Biochemist: The target is a pyrophosphatase from Kitasatospora.

Target sequence: MTNVEKAQCAADHAALNLASVFRVLNVESGVPQAEANELASAQLIGELMGLSDGLRLTPDEAAGELLRSLAALSAILFGELAALTGKSIEDLIQFRRMEVTYKGSGPALE

Starting binder: SEEESEEDKKEKKKVLKKIKKTIREIIKIFAKYVRRQGFPEEIFEDYEKYLKRLLEIAEKMDLKKAKRMLRALKDNLESFLLFQ

Predicted complex (target, then binder):
């Protein structure tokens, strides 16, 4: 495995760790959303420090790798959702954009 | 019934012991990160407080949810060990 492949693999694992812990905190923990967000931020910092140490990256570089992995994961998931639903990725993204805009206008509708 | 059985209480104690052990291993690794990279000690202290809070949360979860917490923490530990 090349150094580039090792970095991407480590960042992908960090992204998956975040998804796993965020699910537990947001869905199963029973804590208030504000606390869940605070705890999730602590996990994020731990993942960044782990990447920084394990890959000999600065924290800024580790953040870049993690953001790239999260973006790639989102694209993969949109692709899988498109395959399952028969909709285009572009339509699925537009639906999410509308959802984000709607929450900003009236969050009580959830 | 929906009451926690005696067997569930026993198994949950085992799961919580495993969570605590996993957290201790993560803390050891993270302490090495802080020392080796010269990160501010405050970062380590905040992360340790976070992990202690996770244990408190797991103590209040039912057995099924506590097992999912354990799995998440074990996966986290394994990924840290893999790229050390």
């Amino acid at each position: 495995m090349t150094n580039v492949e090792k970095a991407q693999c480590a960042a992908d694992h960090a992204a998956l760790n975040l998804a796993s812990v965020f699910r537990v905190l947001n869905v199963e923990s029973g804590v208030p959303q504000a606390e869940a967000n605070e705890l999730a931020s602590a996990q994020l910092i731990g993942e960044l420090m782990g990447l920084s140490d394990g890959l000999r990256l600065t924290p800024d570089e580790a953040a870049g790798e993690l953001l790239r992995s999260l973006a790639a994961l989102s694209a993969i998931l949109f692709g899988e959702l498109a395959a399952l639903t028969g909709k285009s990725i572009e339509d699925l993204i537009q639906f999410r954009r509308m959802e984000v805009t709607y929450k900003g206008s009236g969050p009580a509708l959830e | 019934s929906e009451e926690e059985s005696e067997e569930d209480k026993k198994e949950k104690k085992k799961v919580l012991k495993k969570i605590k052990k996993t957290i201790r291993e993560i803390i050891k690794i993270f302490a090495k990160y802080v020392r080796r990279q010269g990160f501010p000690e405050e970062i380590f202290e905040d992360y340790e407080k976070y992990l202690k809070r996770l244990l408190e949360i797991a103590e209040k979860m039912d057995l099924k949810k506590a097992k999912r917490m354990l799995r998440a923490l074990k996966d986290n530990l394994e990924s840290f060990l893999l790229f050390q």

Structural biologist: All the structures and binding effects here are computed predictions, not measurements.

Biochemist: With the starting binder as our template, is S79L an upgrade?

Structural biologist: No, a predicted downgrade. In the binder's third helix, S79 rests against target H13 and hydrogen-bonds to target N17. Leucine's side chain cannot make that bond, which may be the cost, but this variant's placement is too uncertain to tell.

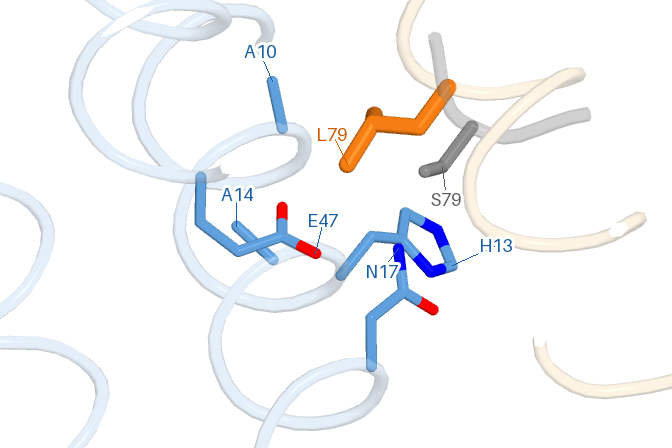
S79L near target A10, H13, A14, N17 and E47, with the old side chain gray, the new one orange and target residues blue. Throughout, dashed lines are the polar contacts of just the one model drawn; the text goes by what most predictions agree on, which may be fewer bonds.

Biochemist: What's the binding verdict on N76V?

Structural biologist: Favorable: stronger predicted binding. Binder N76, also in helix 3, touches target N17 and hydrogen-bonds to target Q43 and E47. Valine keeps only the N17 contact. Meanwhile, binder Y47 gains packing and a hydrogen bond with target Q43, and binder Y33 loses contact with target M49. Perhaps a nonpolar side chain frees that glutamine for a better partner. This variant becomes the template.

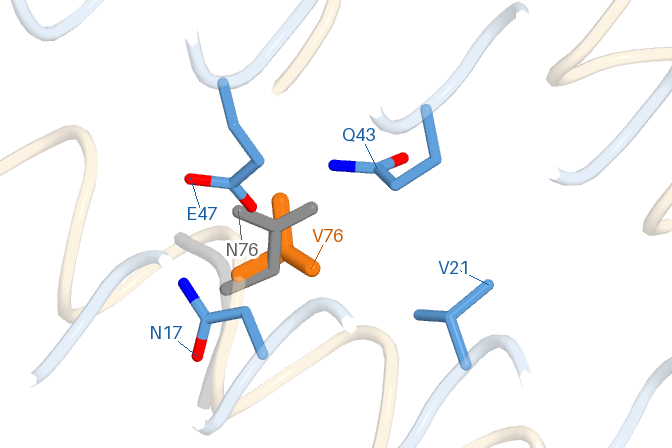
N76V with target N17, V21, Q43 and E47.

Biochemist: How does D46Y change affinity for the target?

Structural biologist: It probably leaves it unchanged, going by the prediction. Binder D46, in helix 2, has no steady target contact. Tyrosine reaches target A42 and I45, but the extra packing brings no evident benefit, so the aspartate stays.

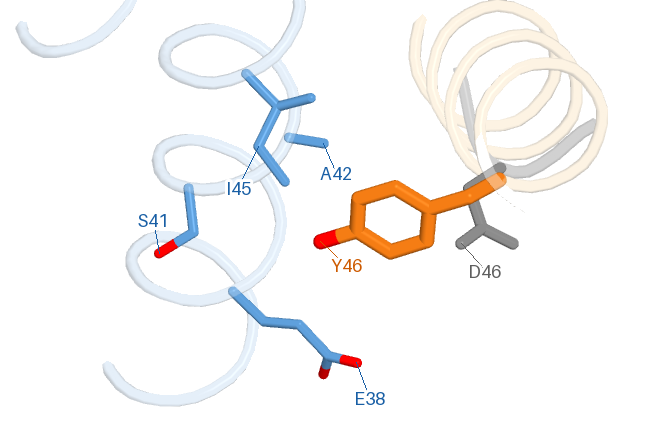
D46Y with target E38, S41, A42 and I45.

Biochemist: What happens to binding if we go with F39D?

Structural biologist: Predicted binding gets much weaker. Binder F39, in the loop after helix 1, lies against target M49. The aspartate variant cannot be placed reliably, but a charged carboxylate is presumably a poor replacement for a ring covering a greasy methionine.

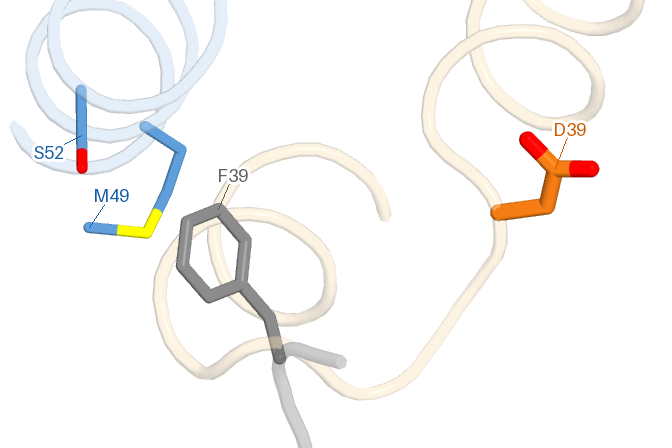
F39D laid onto the template's pose, with target M49 and S52.

Biochemist: Can the R53K variant out-bind the template?

Structural biologist: No, it is predicted to tie. At this helix 2 position, both side chains form a salt bridge with target E35 and lean on target L39, so either long, positive residue seems to serve. Binder L54 also picks up target L25, but the template keeps R53.

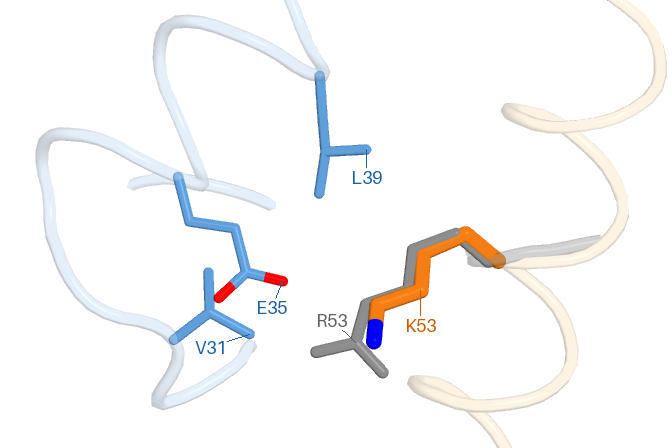
R53K with target V31, E35 and L39.

Biochemist: Is K65R an upgrade?

Structural biologist: No, more of a sidegrade in the prediction. Binder K65, in helix 3, sits against target E28, and arginine adds a salt bridge to that contact. Binder R68 already pairs with the same glutamate, which may limit the benefit. K65 stays.

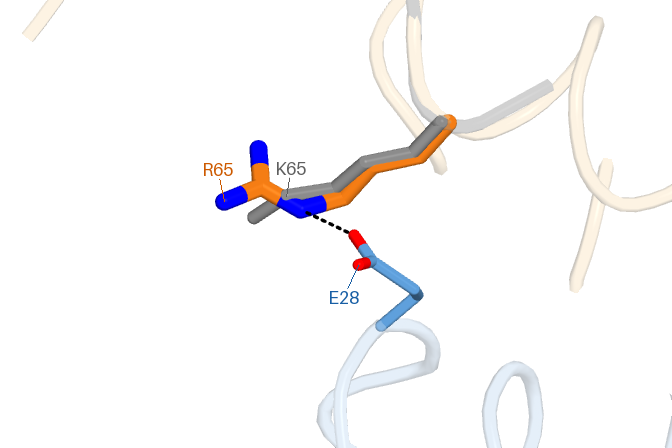
K65R with target E28.

Biochemist: What's the verdict on F80W?

Structural biologist: Very favorable: much stronger predicted binding. Binder F80, in helix 3, lies against target E47. Tryptophan keeps that contact, extends over target G46 and hydrogen-bonds to target E47. The indole plausibly does two jobs, covering the surface that glycine leaves open and offering an NH donor that phenylalanine lacks.

Elsewhere, binder Y33 regains target M49, and binder Q37 moves its hydrogen bond from target D53 to the backbone of target M49. Binder Y47 loses its packing with target Q43 but keeps the hydrogen bond. The template now carries N76V+F80W.

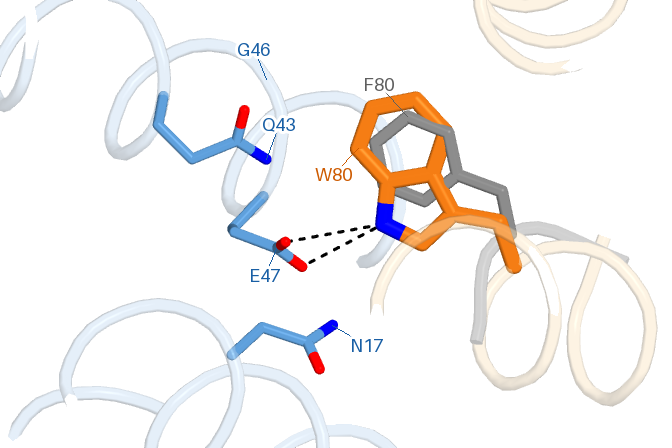
F80W with target N17, Q43, G46 and E47.

Biochemist: How does Y47V change affinity?

Structural biologist: It is expected to lower it sharply. From helix 2, binder Y47 covers target A42 and G46 and hydrogen-bonds to target Q43. Valine only grazes the alanine. Its short reach and missing hydroxyl probably explain the loss, and Y47 stays.

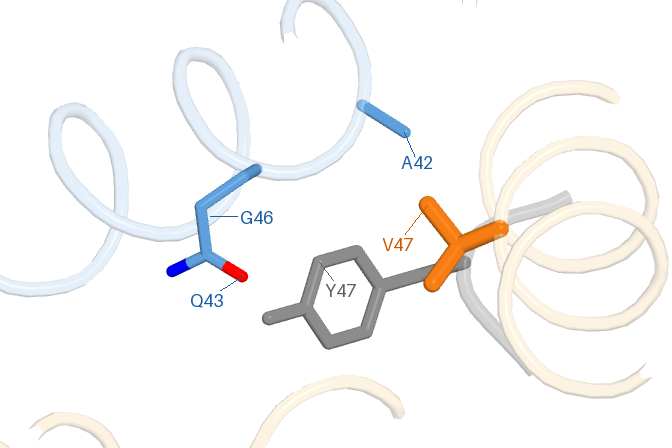
Y47V with target A42, Q43 and G46.

Biochemist: What happens if we go with F30Y?

Structural biologist: Nothing really; modelled binding is roughly unchanged. Either ring at this helix 1 position meets target G46 and M49, and the added hydroxyl finds no bonding partner on the target. The template keeps F30.

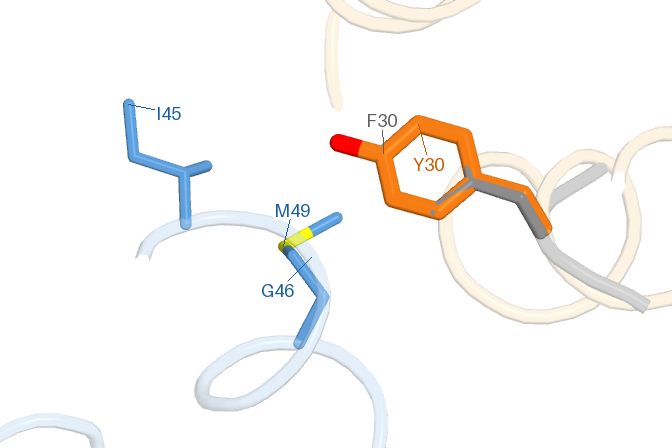
F30Y with target I45, G46 and M49.

Biochemist: Can the V76T variant out-bind the template?

Structural biologist: No, it is predicted to fall short. Threonine trades valine's contact with target N17 for a hydrogen bond to target Q43. The two are similar in shape, so polarity is the likely problem. Asparagine and threonine both bond to that glutamine, and both trail valine.

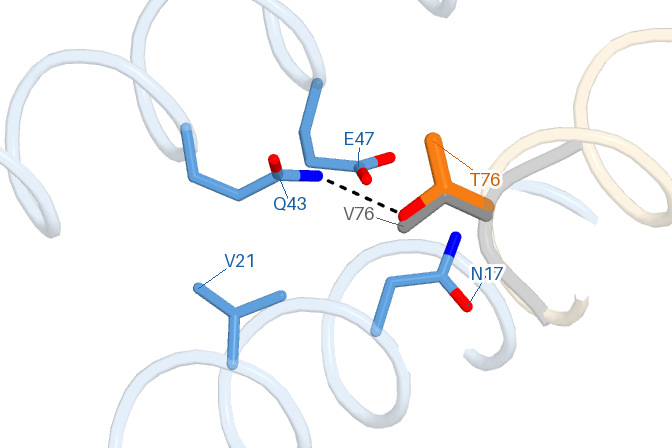
V76T with target N17, V21, Q43 and E47.

Biochemist: Is S79P an upgrade?

Structural biologist: No, a large predicted downgrade. Proline still touches target H13 but loses serine's hydrogen bond to target N17. Farther away, binder Q37 loses its bond to target M49, and binder M61, in a loop, leaves target E28. With no backbone NH, proline may also distort helix 3 and shift the fit.

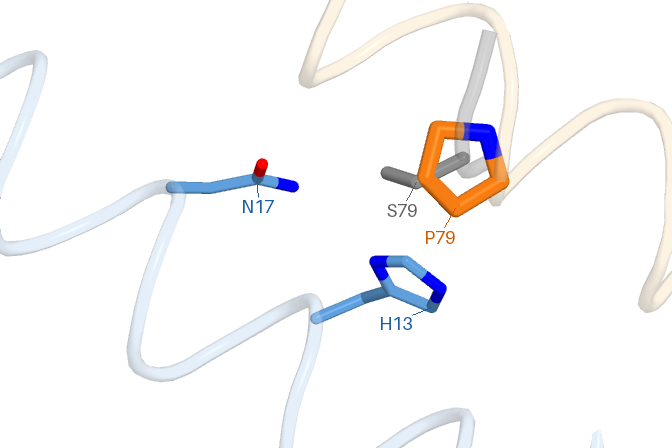
S79P with target H13 and N17.

Biochemist: What's the binding verdict on M69F?

Structural biologist: Unfavorable: weaker computed binding. Both side chains touch target V24 from helix 3, so the contacts don't explain it. A rigid ring may fit less comfortably than the flexible methionine, which stays.

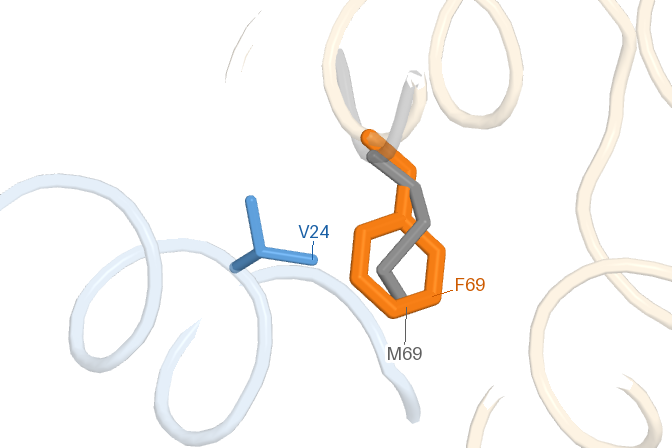
M69F with target V24.

Biochemist: How does A72M change affinity?

Structural biologist: It is expected to leave it about the same. Binder A72, in helix 3, touches target S20. Methionine also reaches target V21 and V24, but binder Y47 loses contact with target G46, possibly offsetting the gain. The substitution isn't carried forward.

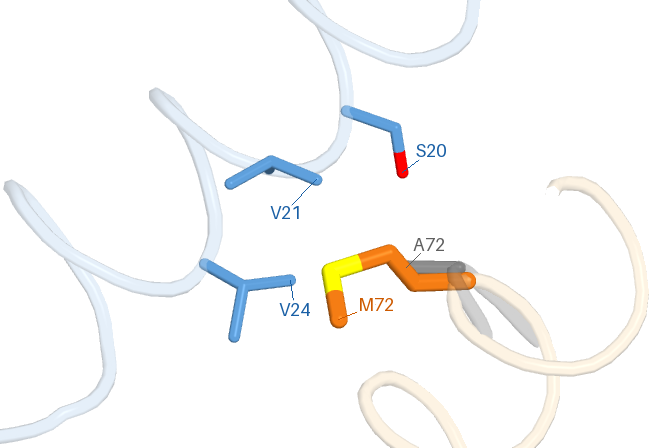
A72M with target S20, V21 and V24.

Biochemist: What happens to binding with Y33R?

Structural biologist: Very little, in the prediction. Binder Y33, in helix 1, covers target M49, G50 and D53, and arginine keeps the latter two. Binder F30 and Y47 both lose target G46, while binder Q37 gains a hydrogen bond to target S52 and binder L54 meets target L25. These shifts may cancel out, and Y33 stays.

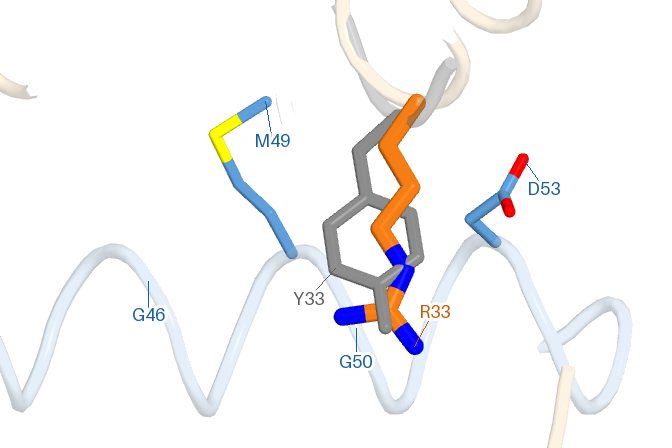
Y33R with target G46, M49, G50 and D53.

Biochemist: Can the F44Y variant out-bind the template?

Structural biologist: No, it's a predicted tie. Neither ring at this helix 2 position makes lasting contact with the target, which probably explains the indifference. The template keeps F44.

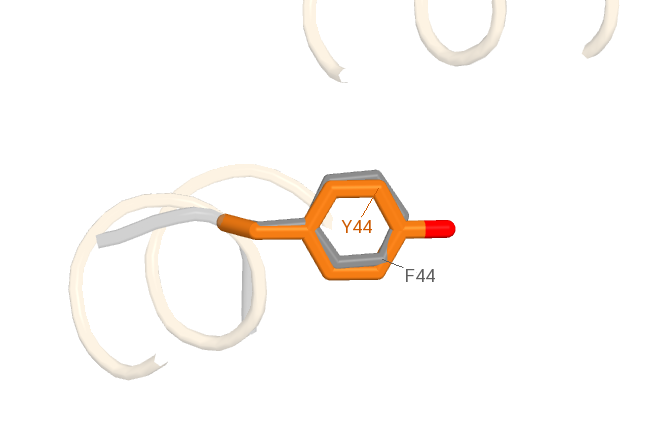
F44Y, with no target residue close enough to draw.

Biochemist: Is A72R an upgrade?

Structural biologist: No, a steep predicted downgrade. Arginine keeps alanine's contact with target S20, adds a hydrogen bond to it and reaches target V24, so contacts alone don't explain the drop. Since methionine is tolerated, the cause may be charge beside a nonpolar patch more than bulk.

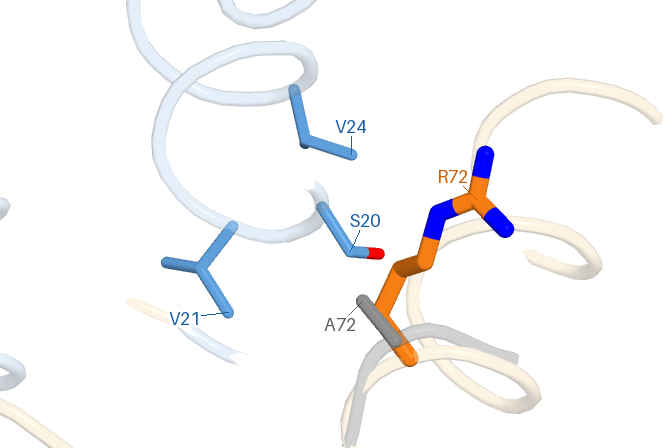
A72R with target S20, V21 and V24.

Biochemist: Which design comes out best overall?

Structural biologist: N76V+F80W, which has a confidently modelled interface and is predicted to bind far better than the starting binder.

Final sequence: SEEESEEDKKEKKKVLKKIKKTIREIIKIFAKYVRRQGFPEEIFEDYEKYLKRLLEIAEKMDLKKAKRMLRALKDVLESWLLFQ

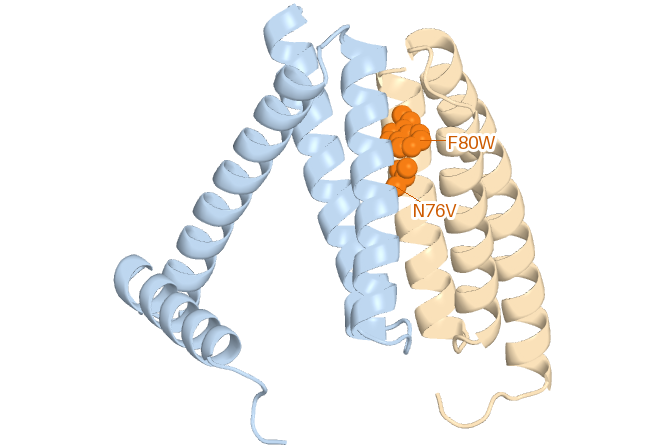
The final complex, with the target pale blue, the binder pale orange and the N76V+F80W side chains as orange spheres.

Biochemist: So what does this target want from a binder?

Structural biologist: The predictions favor aromatic cover along the target helix bearing A42, G46 and M49. The clearest anchors are binder F39, Y47 and W80, with the latter two also hydrogen-bonding to target Q43 and E47, respectively. Beside target N17, they favor nonpolar valine at binder position 76 and hydrogen-bonding serine at 79. Against target V24, binder position 69 does better with methionine than phenylalanine.

Other binder positions look more forgiving: 30 and 44 accept phenylalanine or tyrosine, 33 tyrosine or arginine, and 72 alanine or methionine. Binder positions 53 and 65 take lysine or arginine opposite target E35 and E28.

On the binder, the predictions argue against aspartate at 39, arginine at 72, shrinking 47 to valine, polar residues at 76, and leucine or proline at 79. They appear to reward a side chain that matches its surroundings more than one that simply adds contacts.